User: The target is the P/Homo B domain of Candida albicans kexin.

Target sequence: VKPQAWYYSDIIEVNQTITTTPEQKAPSKRDSPQKIIHSSVNVSEKDLKIMNVERVEHITVKVNIDSTYRGRVGMRIISPTGVISDLATFRVNDASTRGFQNWTFMSVAHWGETGIGEWKVEVFVDDSKGDQVEINFKDWQFRIFGESID

Starting minibinder: SEERRRYAEAAREIHRIAAEHFGDDPEKMNRFNLGLNEVLEEMEGGDPLEAMERHIRAFEEAQQ

This is the structural model for those sequences.
Amino acid sequence: VKPQAWYYSDIIEVNQTITTTPEQKAPSKRDSPQKIIHSSVNVSEKDLKIMNVERVEHITVKVNIDSTYRGRVGMRIISPTGVISDLATFRVNDASTRGFQNWTFMSVAHWGETGIGEWKVEVFVDDSKGDQVEINFKDWQFRIFGESID
Amino acid sequence: SEERRRYAEAAREIHRIAAEHFGDDPEKMNRFNLGLNEVLEEMEGGDPLEAMERHIRAFEEAQQ
Repeated sequence: VKPQAWYYSDIIEVNQTITTTPEQKAPSKRDSPQKIIHSSVNVSEKDLKIMNVERVEHITVKVNIDSTYRGRVGMRIISPTGVISDLATFRVNDASTRGFQNWTFMSVAHWGETGIGEWKVEVFVDDSKGDQVEINFKDWQFRIFGESID
Repeated sequence: SEERRRYAEAAREIHRIAAEHFGDDPEKMNRFNLGLNEVLEEMEGGDPLEAMERHIRAFEEAQQ
């Protein structure tokens, strides 16, 4: 079996927080925008060639996120061509206060893409319950595992 | 590198299973991939290779 070639981004510092409050029990009109932390990494063709990556097979996103209620954290990544992977969804029974520490998510949904361009992560919180939840998206690192050129 | 081969084998098997059962449907592929991340969550962010191997095994057992 031909081994994959690996691309690694630098660790991307984010250091942004979302705090829900009881006052964020917005009126029933549903016009309050969901707060989203955005972060991105640009992957150049040159970087992929240096790392011997021809095209994407799978990716990983390693994160450090603090949370007072881990199951209230959602996360997605969007490829340069607009393909979305949901990495974490809301899980009401995960009431852990330990967050995601050096936690790796992965996706095979981008298989066959070139990988060149802007990869975007979005981290958001379920604010529908009217309680206070705090998250702090500290950093992340992106990796592409792909078909090797050679 | 032996590690890269193991990752390639597991990732390609995961993709083969997904393509075989869900085809090119992006929404179904996204939901299948969520299942893989649920395995990672049960492992509290463990090794992606182990998560892939568990997911393959679980799928094979469900086919029995």

Reply: All structures and binding effects discussed here are computed predictions rather than laboratory measurements.

User: Would E9F/N37L strengthen how the binder grips the target?

Reply: No, predicted binding stays roughly where it was, so the starting design is kept. Binder F9 loses the contact E9 makes with target V1. Binder L37 gives up a hydrogen bond to the target's M106 backbone and lies against H58 and M106 in a different pose, which may offset the loss.

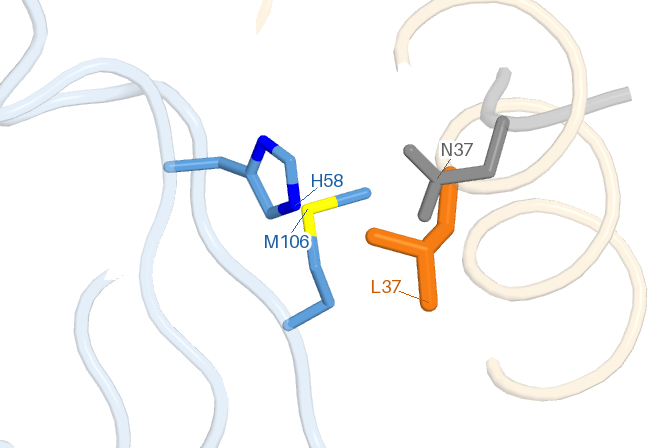
N37L near target H58 and M106, with the old binder overlaid on the new pose, the old side chain gray, the new one orange and target residues blue. Only one of the repeated predictions is pictured each time, with dashes for its possible hydrogen bonds; the discussion ignores those that don't recur across predictions.

User: Say we engineer A8E/R12L/H15Y into the binder. Gain, loss, or no real change?

Reply: Probably a loss in predicted binding. Binder L12 and Y15 still touch target W111, and binder E8 hydrogen-bonds to the target's Q4 backbone. However, R12L removes a salt bridge to target E57 and a hydrogen bond to the K2 backbone, a plausible cost.

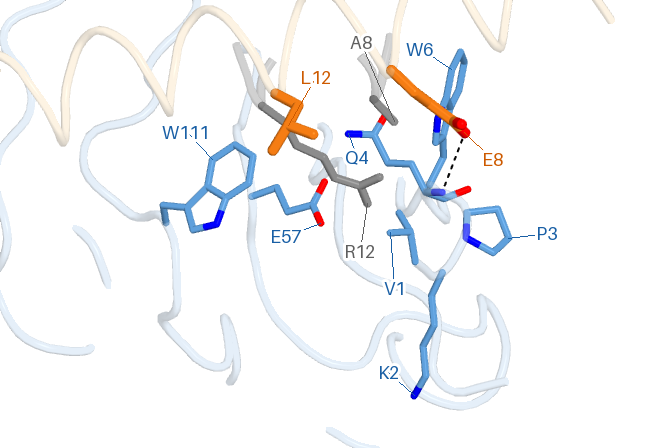
R12L and A8E with target K2, Q4, E57 and W111.

User: Is G46E/P48L a gain-of-affinity change?

Reply: Yes, predicted affinity improves, and both swaps carry forward. In the binder's third helix, P48 touches target T104, whereas L48 reaches M106, a suitably nonpolar partner. Binder E46 makes no lasting contact, so leucine is the likelier contributor, though the two are not separated.

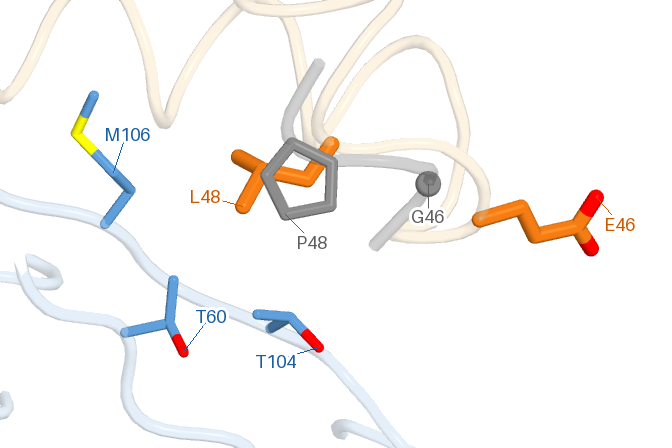
P48L and G46E with target T60, T104 and M106.

User: How does R12Y/E44D/G45A stack up against the best design so far?

Reply: Far behind it in predicted binding, with no reliable pose. Beforehand, binder R12 pairs with target E57, and binder E44 with target R70 and R98. Uncharged tyrosine and shorter aspartate may forfeit those salt bridges, while alanine may constrain the binder's loop.

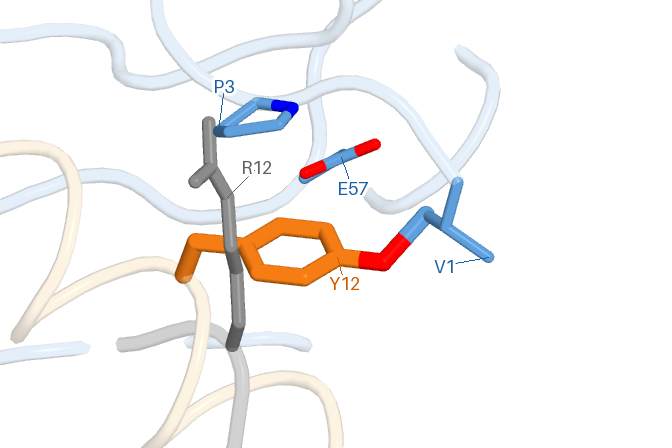
R12Y near target V1, P3 and E57, with the old binder overlaid on the new pose.

User: How would you characterise the impact of H15S/G45D on the bound state?

Reply: The modelled bound state is probably destabilised. Binder S15 still touches target V108 and W111, and binder D45 finds no steady partner. The pose shifts, and the first helix trades several contacts, including one with target H58, for others. Neither swap can be singled out.

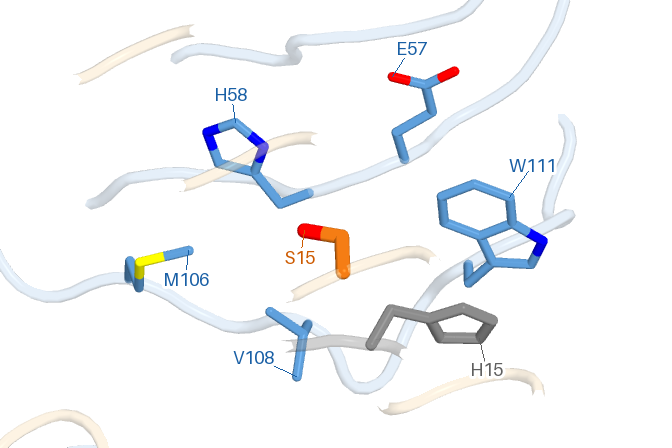
H15S with target E57, V108 and W111.

User: Categorise H15V/N30L/N37V: affinity-enhancing, affinity-reducing, or affinity-neutral.

Reply: Strongly affinity-reducing in the prediction, which cannot place the binder with confidence. Binder N30 hydrogen-bonds to target D86, and binder N37 to the target's L87 backbone. Leucine and valine side chains cannot do this, which may unseat the second helix.

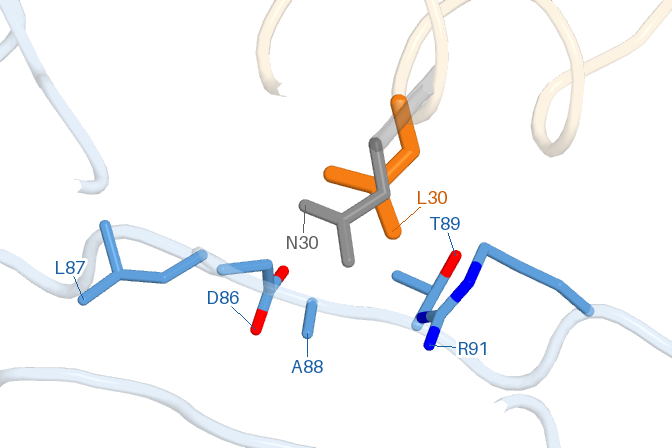
N30L near target D86, L87 and T89, with the old binder overlaid on the new pose.

User: Would A8L/M29V/E61A strengthen the grip?

Reply: Yes, predicted binding strengthens greatly, and all three swaps are kept. Binder L8 offers more nonpolar surface than alanine to the same partner, target Q4. Binder V29 touches target A109, where M29 has no stable contact, and binder position 61 stays off the interface. These modest changes do not fully explain so large a gain.

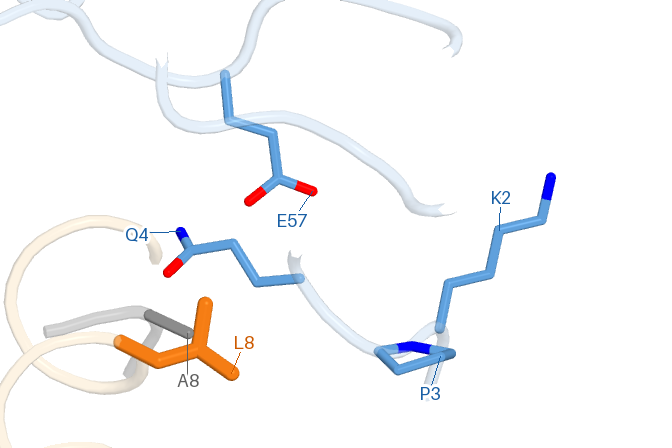
A8L with target K2, P3, Q4 and E57.

User: Say we introduce L36N/L40A. Gain, loss, or no real change?

Reply: A large predicted loss. Binder L36 and L40 rest on target M106 and W103, respectively. Asparagine keeps the first contact but sets a polar amide against methionine, and alanine hardly reaches the tryptophan. Binder N30 also loses a hydrogen bond to target D86. This patch seems to prefer sizeable nonpolar partners.

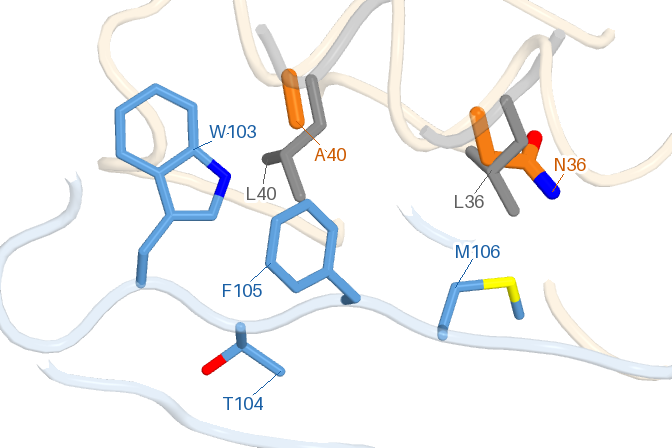
L40A and L36N with target W103, F105 and M106.

User: Does A11L/N30Y/E41D bring a gain in affinity?

Reply: No, predicted affinity falls sharply, and no dependable pose emerges. Leucine may crowd target H58 where binder A11 fits, tyrosine may disrupt the hydrogen bonds to target D86, and aspartate may fall short of target R91, the salt-bridge partner of binder E41.

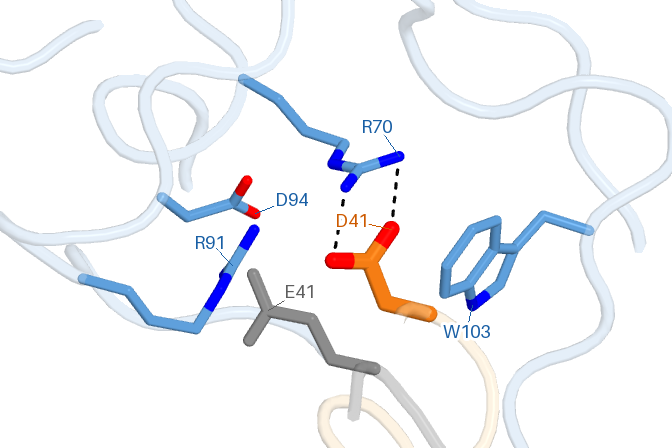
E41D with target R70, R91, D94 and W103.

User: How does H15V/N37L compare with the best design so far?

Reply: It is predicted to bind far less well, and its placement is uncertain. Binder H15 lies against target V108 and W111, while binder N37 hydrogen-bonds to the target's M106 backbone. Losing that bond may matter, but N37L is tolerated in the first round's different pose, so any cost appears to depend on context.

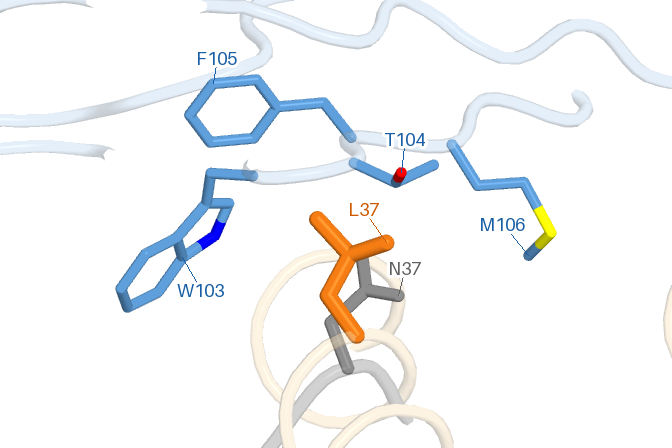
N37L near target W103, F105 and M106, with the old binder overlaid on the new pose.

User: What is the impact of H15V/N30R/G45S on the bound state?

Reply: The modelled bound state is greatly destabilised. Binder V15 keeps target V108 and W111 and adds E57. Binder R30 exchanges hydrogen bonds with target D86 for a salt bridge, and binder S45, like glycine, only grazes target W103. Although binder R12 and L40 lose their tryptophan partners, the contacts do not clearly explain such a drop.

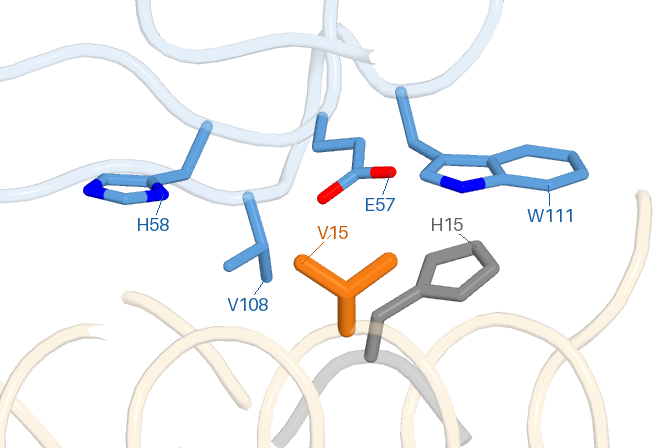
H15V with target E57, H58, V108 and W111.

User: Categorise H15V/N30R/E41I: enhancing, reducing, or neutral for affinity.

Reply: Affinity-enhancing in the prediction, and all three swaps carry forward. Binder E41 pairs with target R91 but sits near the like-charged D94. Isoleucine gives up the salt bridge, avoids that repulsion, and nestles against target R91, W103 and now F105. The previous round shares H15V/N30R, so the difference comes from adding I41, retaining G45, or both.

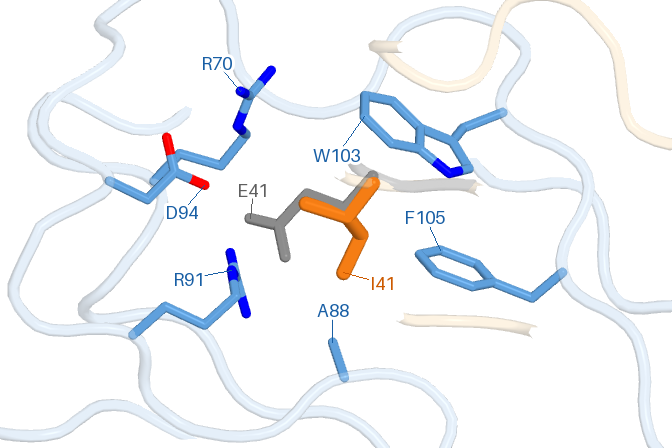
E41I with target R91, D94, W103 and F105.

User: Would A19L/N37R tighten the binder's hold?

Reply: No, the predicted grip is much weaker. Binder L19 touches target W111, as alanine does. Binder N37 hydrogen-bonds to the target backbone at D86 and M106, whereas arginine bonds at D86 and L87. Losing the link between two target strands may hurt, though extra bulk at binder position 19 could too.

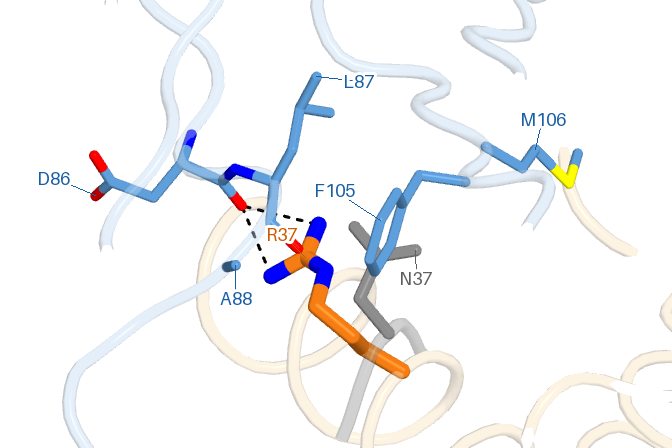
N37R with target D86, L87, F105 and M106.

User: Say we make R30N/E60R. Gain, loss, or no real change?

Reply: No real change in predicted binding, so neither swap is kept. Binder N30 replaces the salt bridge to target D86 with hydrogen bonds, and binder position 60 has no regular partner either way. Both ways of engaging D86 appear to serve about equally.

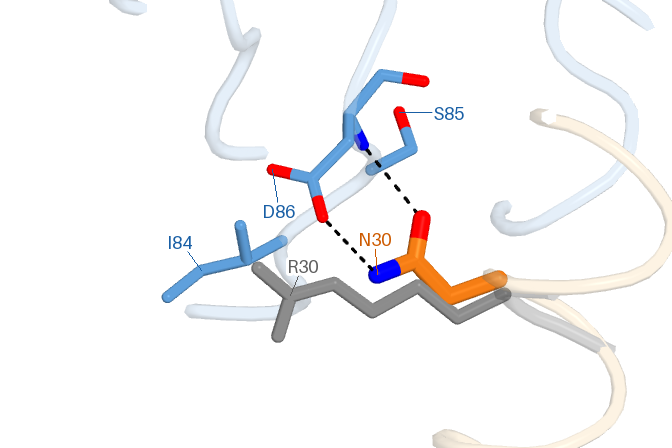
R30N with target I84, S85 and D86.

User: Is N37E/I41D/E44W a gain-of-affinity combination?

Reply: No, it greatly reduces predicted affinity and leaves no trustworthy pose. The binder loses an amide that donates hydrogen bonds to the target backbone, an isoleucine against target W103 and F105, and a glutamate paired with target R70 and R98. Any of these could contribute.

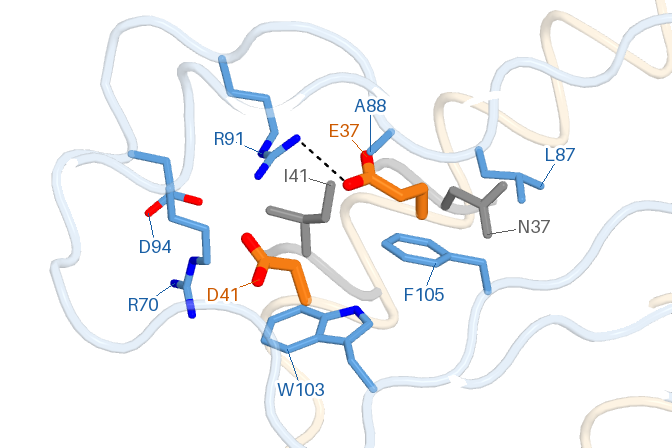
N37E and I41D with target L87, R91, D94, W103 and F105.

User: How does L8K/N37V/E44M stack up against the best design so far?

Reply: Far behind on predicted binding, without a convincing pose. Lysine puts a charge where binder L8 meets target Q4, W6 and F145. Valine cannot make the side-chain hydrogen bonds of binder N37, nor methionine the salt bridges of binder E44, so the blame cannot be divided.

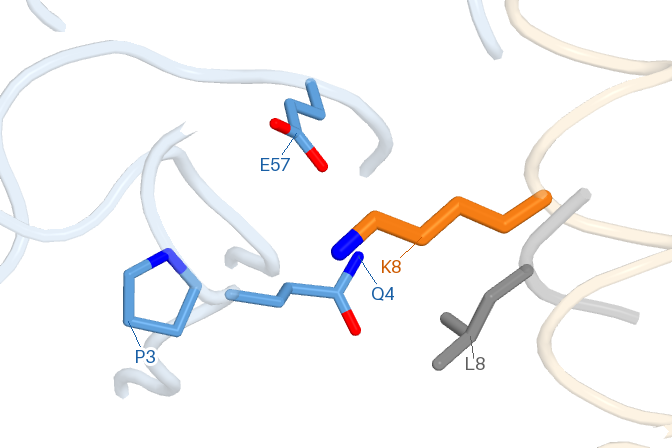
L8K near target P3, Q4 and E57, with the old binder overlaid on the new pose.

User: How would you characterise the effect of Y7F/R30V/G45I on the bound state?

Reply: It is predicted to be strongly destabilised, with the pose unresolved. Phenylalanine lacks the hydroxyl of binder Y7, which hydrogen-bonds to target H58, and valine cannot form a salt bridge with target D86. Isoleucine may also strain a binder loop that suits glycine.

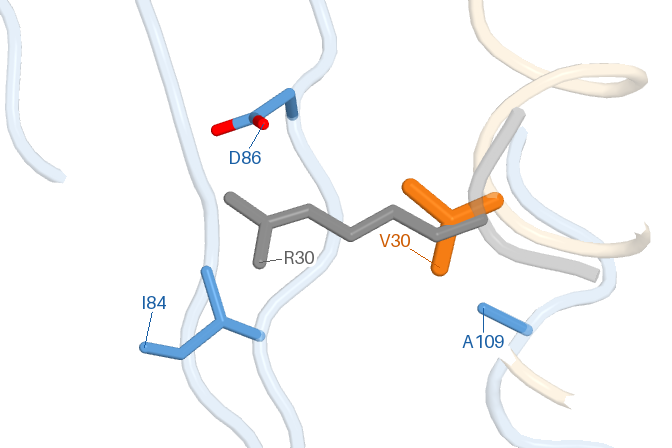
R30V with target I84, D86 and A109.

User: Categorise V15K/E44L: affinity-enhancing, affinity-reducing, or affinity-neutral.

Reply: Strongly affinity-reducing as computed, with no reliable placement. Lysine brings charge to where binder V15 meets nonpolar target V108 and W111, albeit with E57 nearby. Leucine removes the charge that pairs with target R70 and R98. Either swap could be responsible.

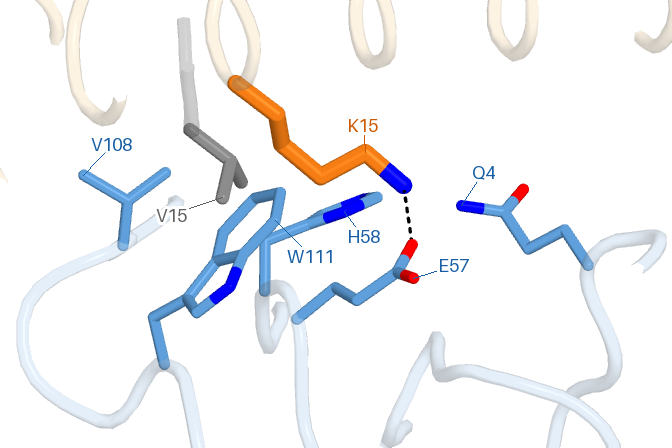
V15K with target E57, V108 and W111.

User: Would A11T/E38Q/M52W strengthen the grip?

Reply: No, predicted binding weakens greatly. Binder T11 and W52 keep their partners, target H58 and M106, and binder Q38 reaches target R91. However, binder Y7 loses its hold on target H58 and F145, suggesting that added bulk disturbs the first helix's fit.

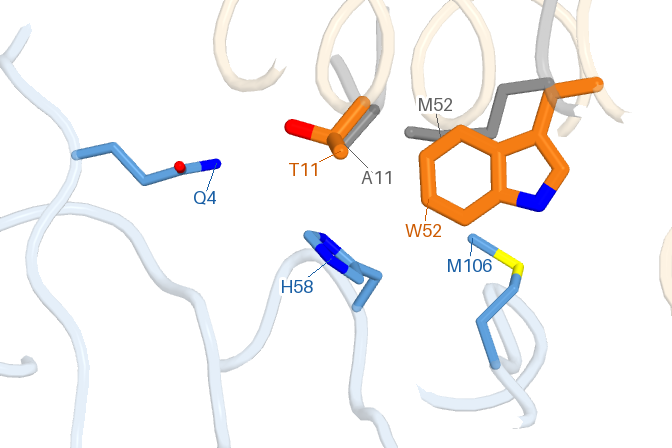
A11T and M52W with target Q4, H58 and M106.

User: Which design is best overall?

Reply: The one carrying A8L/H15V/M29V/N30R/E41I/G46E/P48L/E61A. It has a confidently modelled interface and is predicted to bind far better than the start.

Final sequence: SEERRRYLEAAREIVRIAAEHFGDDPEKVRRFNLGLNEVLIEMEGEDLLEAMERHIRAFEAAQQ

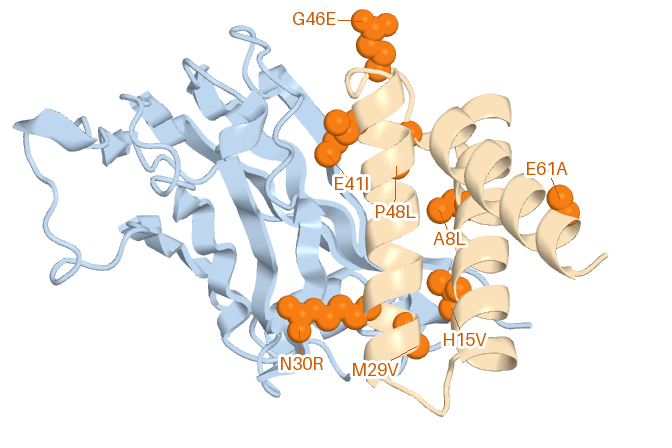
The whole final complex, with the target pale blue, the binder pale orange and side chains that differ from the start as orange spheres.

User: What does this target want from a binder?

Reply: The predictions favor nonpolar side chains over the target's aromatic and aliphatic surface. On the binder's first helix, L8 meets target W6 and F145, while binder I14 and V15 cover target M106, V108 and W111. Binder L36, L48 and M52 surround target M106, and binder L40 and I41 cover target W103 and F105.

They also favor well-placed polar groups: binder N33 and N37 for the target backbone, Y7 for target H58, R12 for target E57, E44 for target R70 and R98, and arginine or asparagine at binder position 30 for target D86.

The predictions lean against enlarging binder A11, replacing G45 or N37, making L36 polar or L40 small, adding charge at 8 or 15, placing aspartate at 41, and disturbing the salt bridges at 12 and 44. Because every round combines swaps, these preferences for individual positions remain inferences.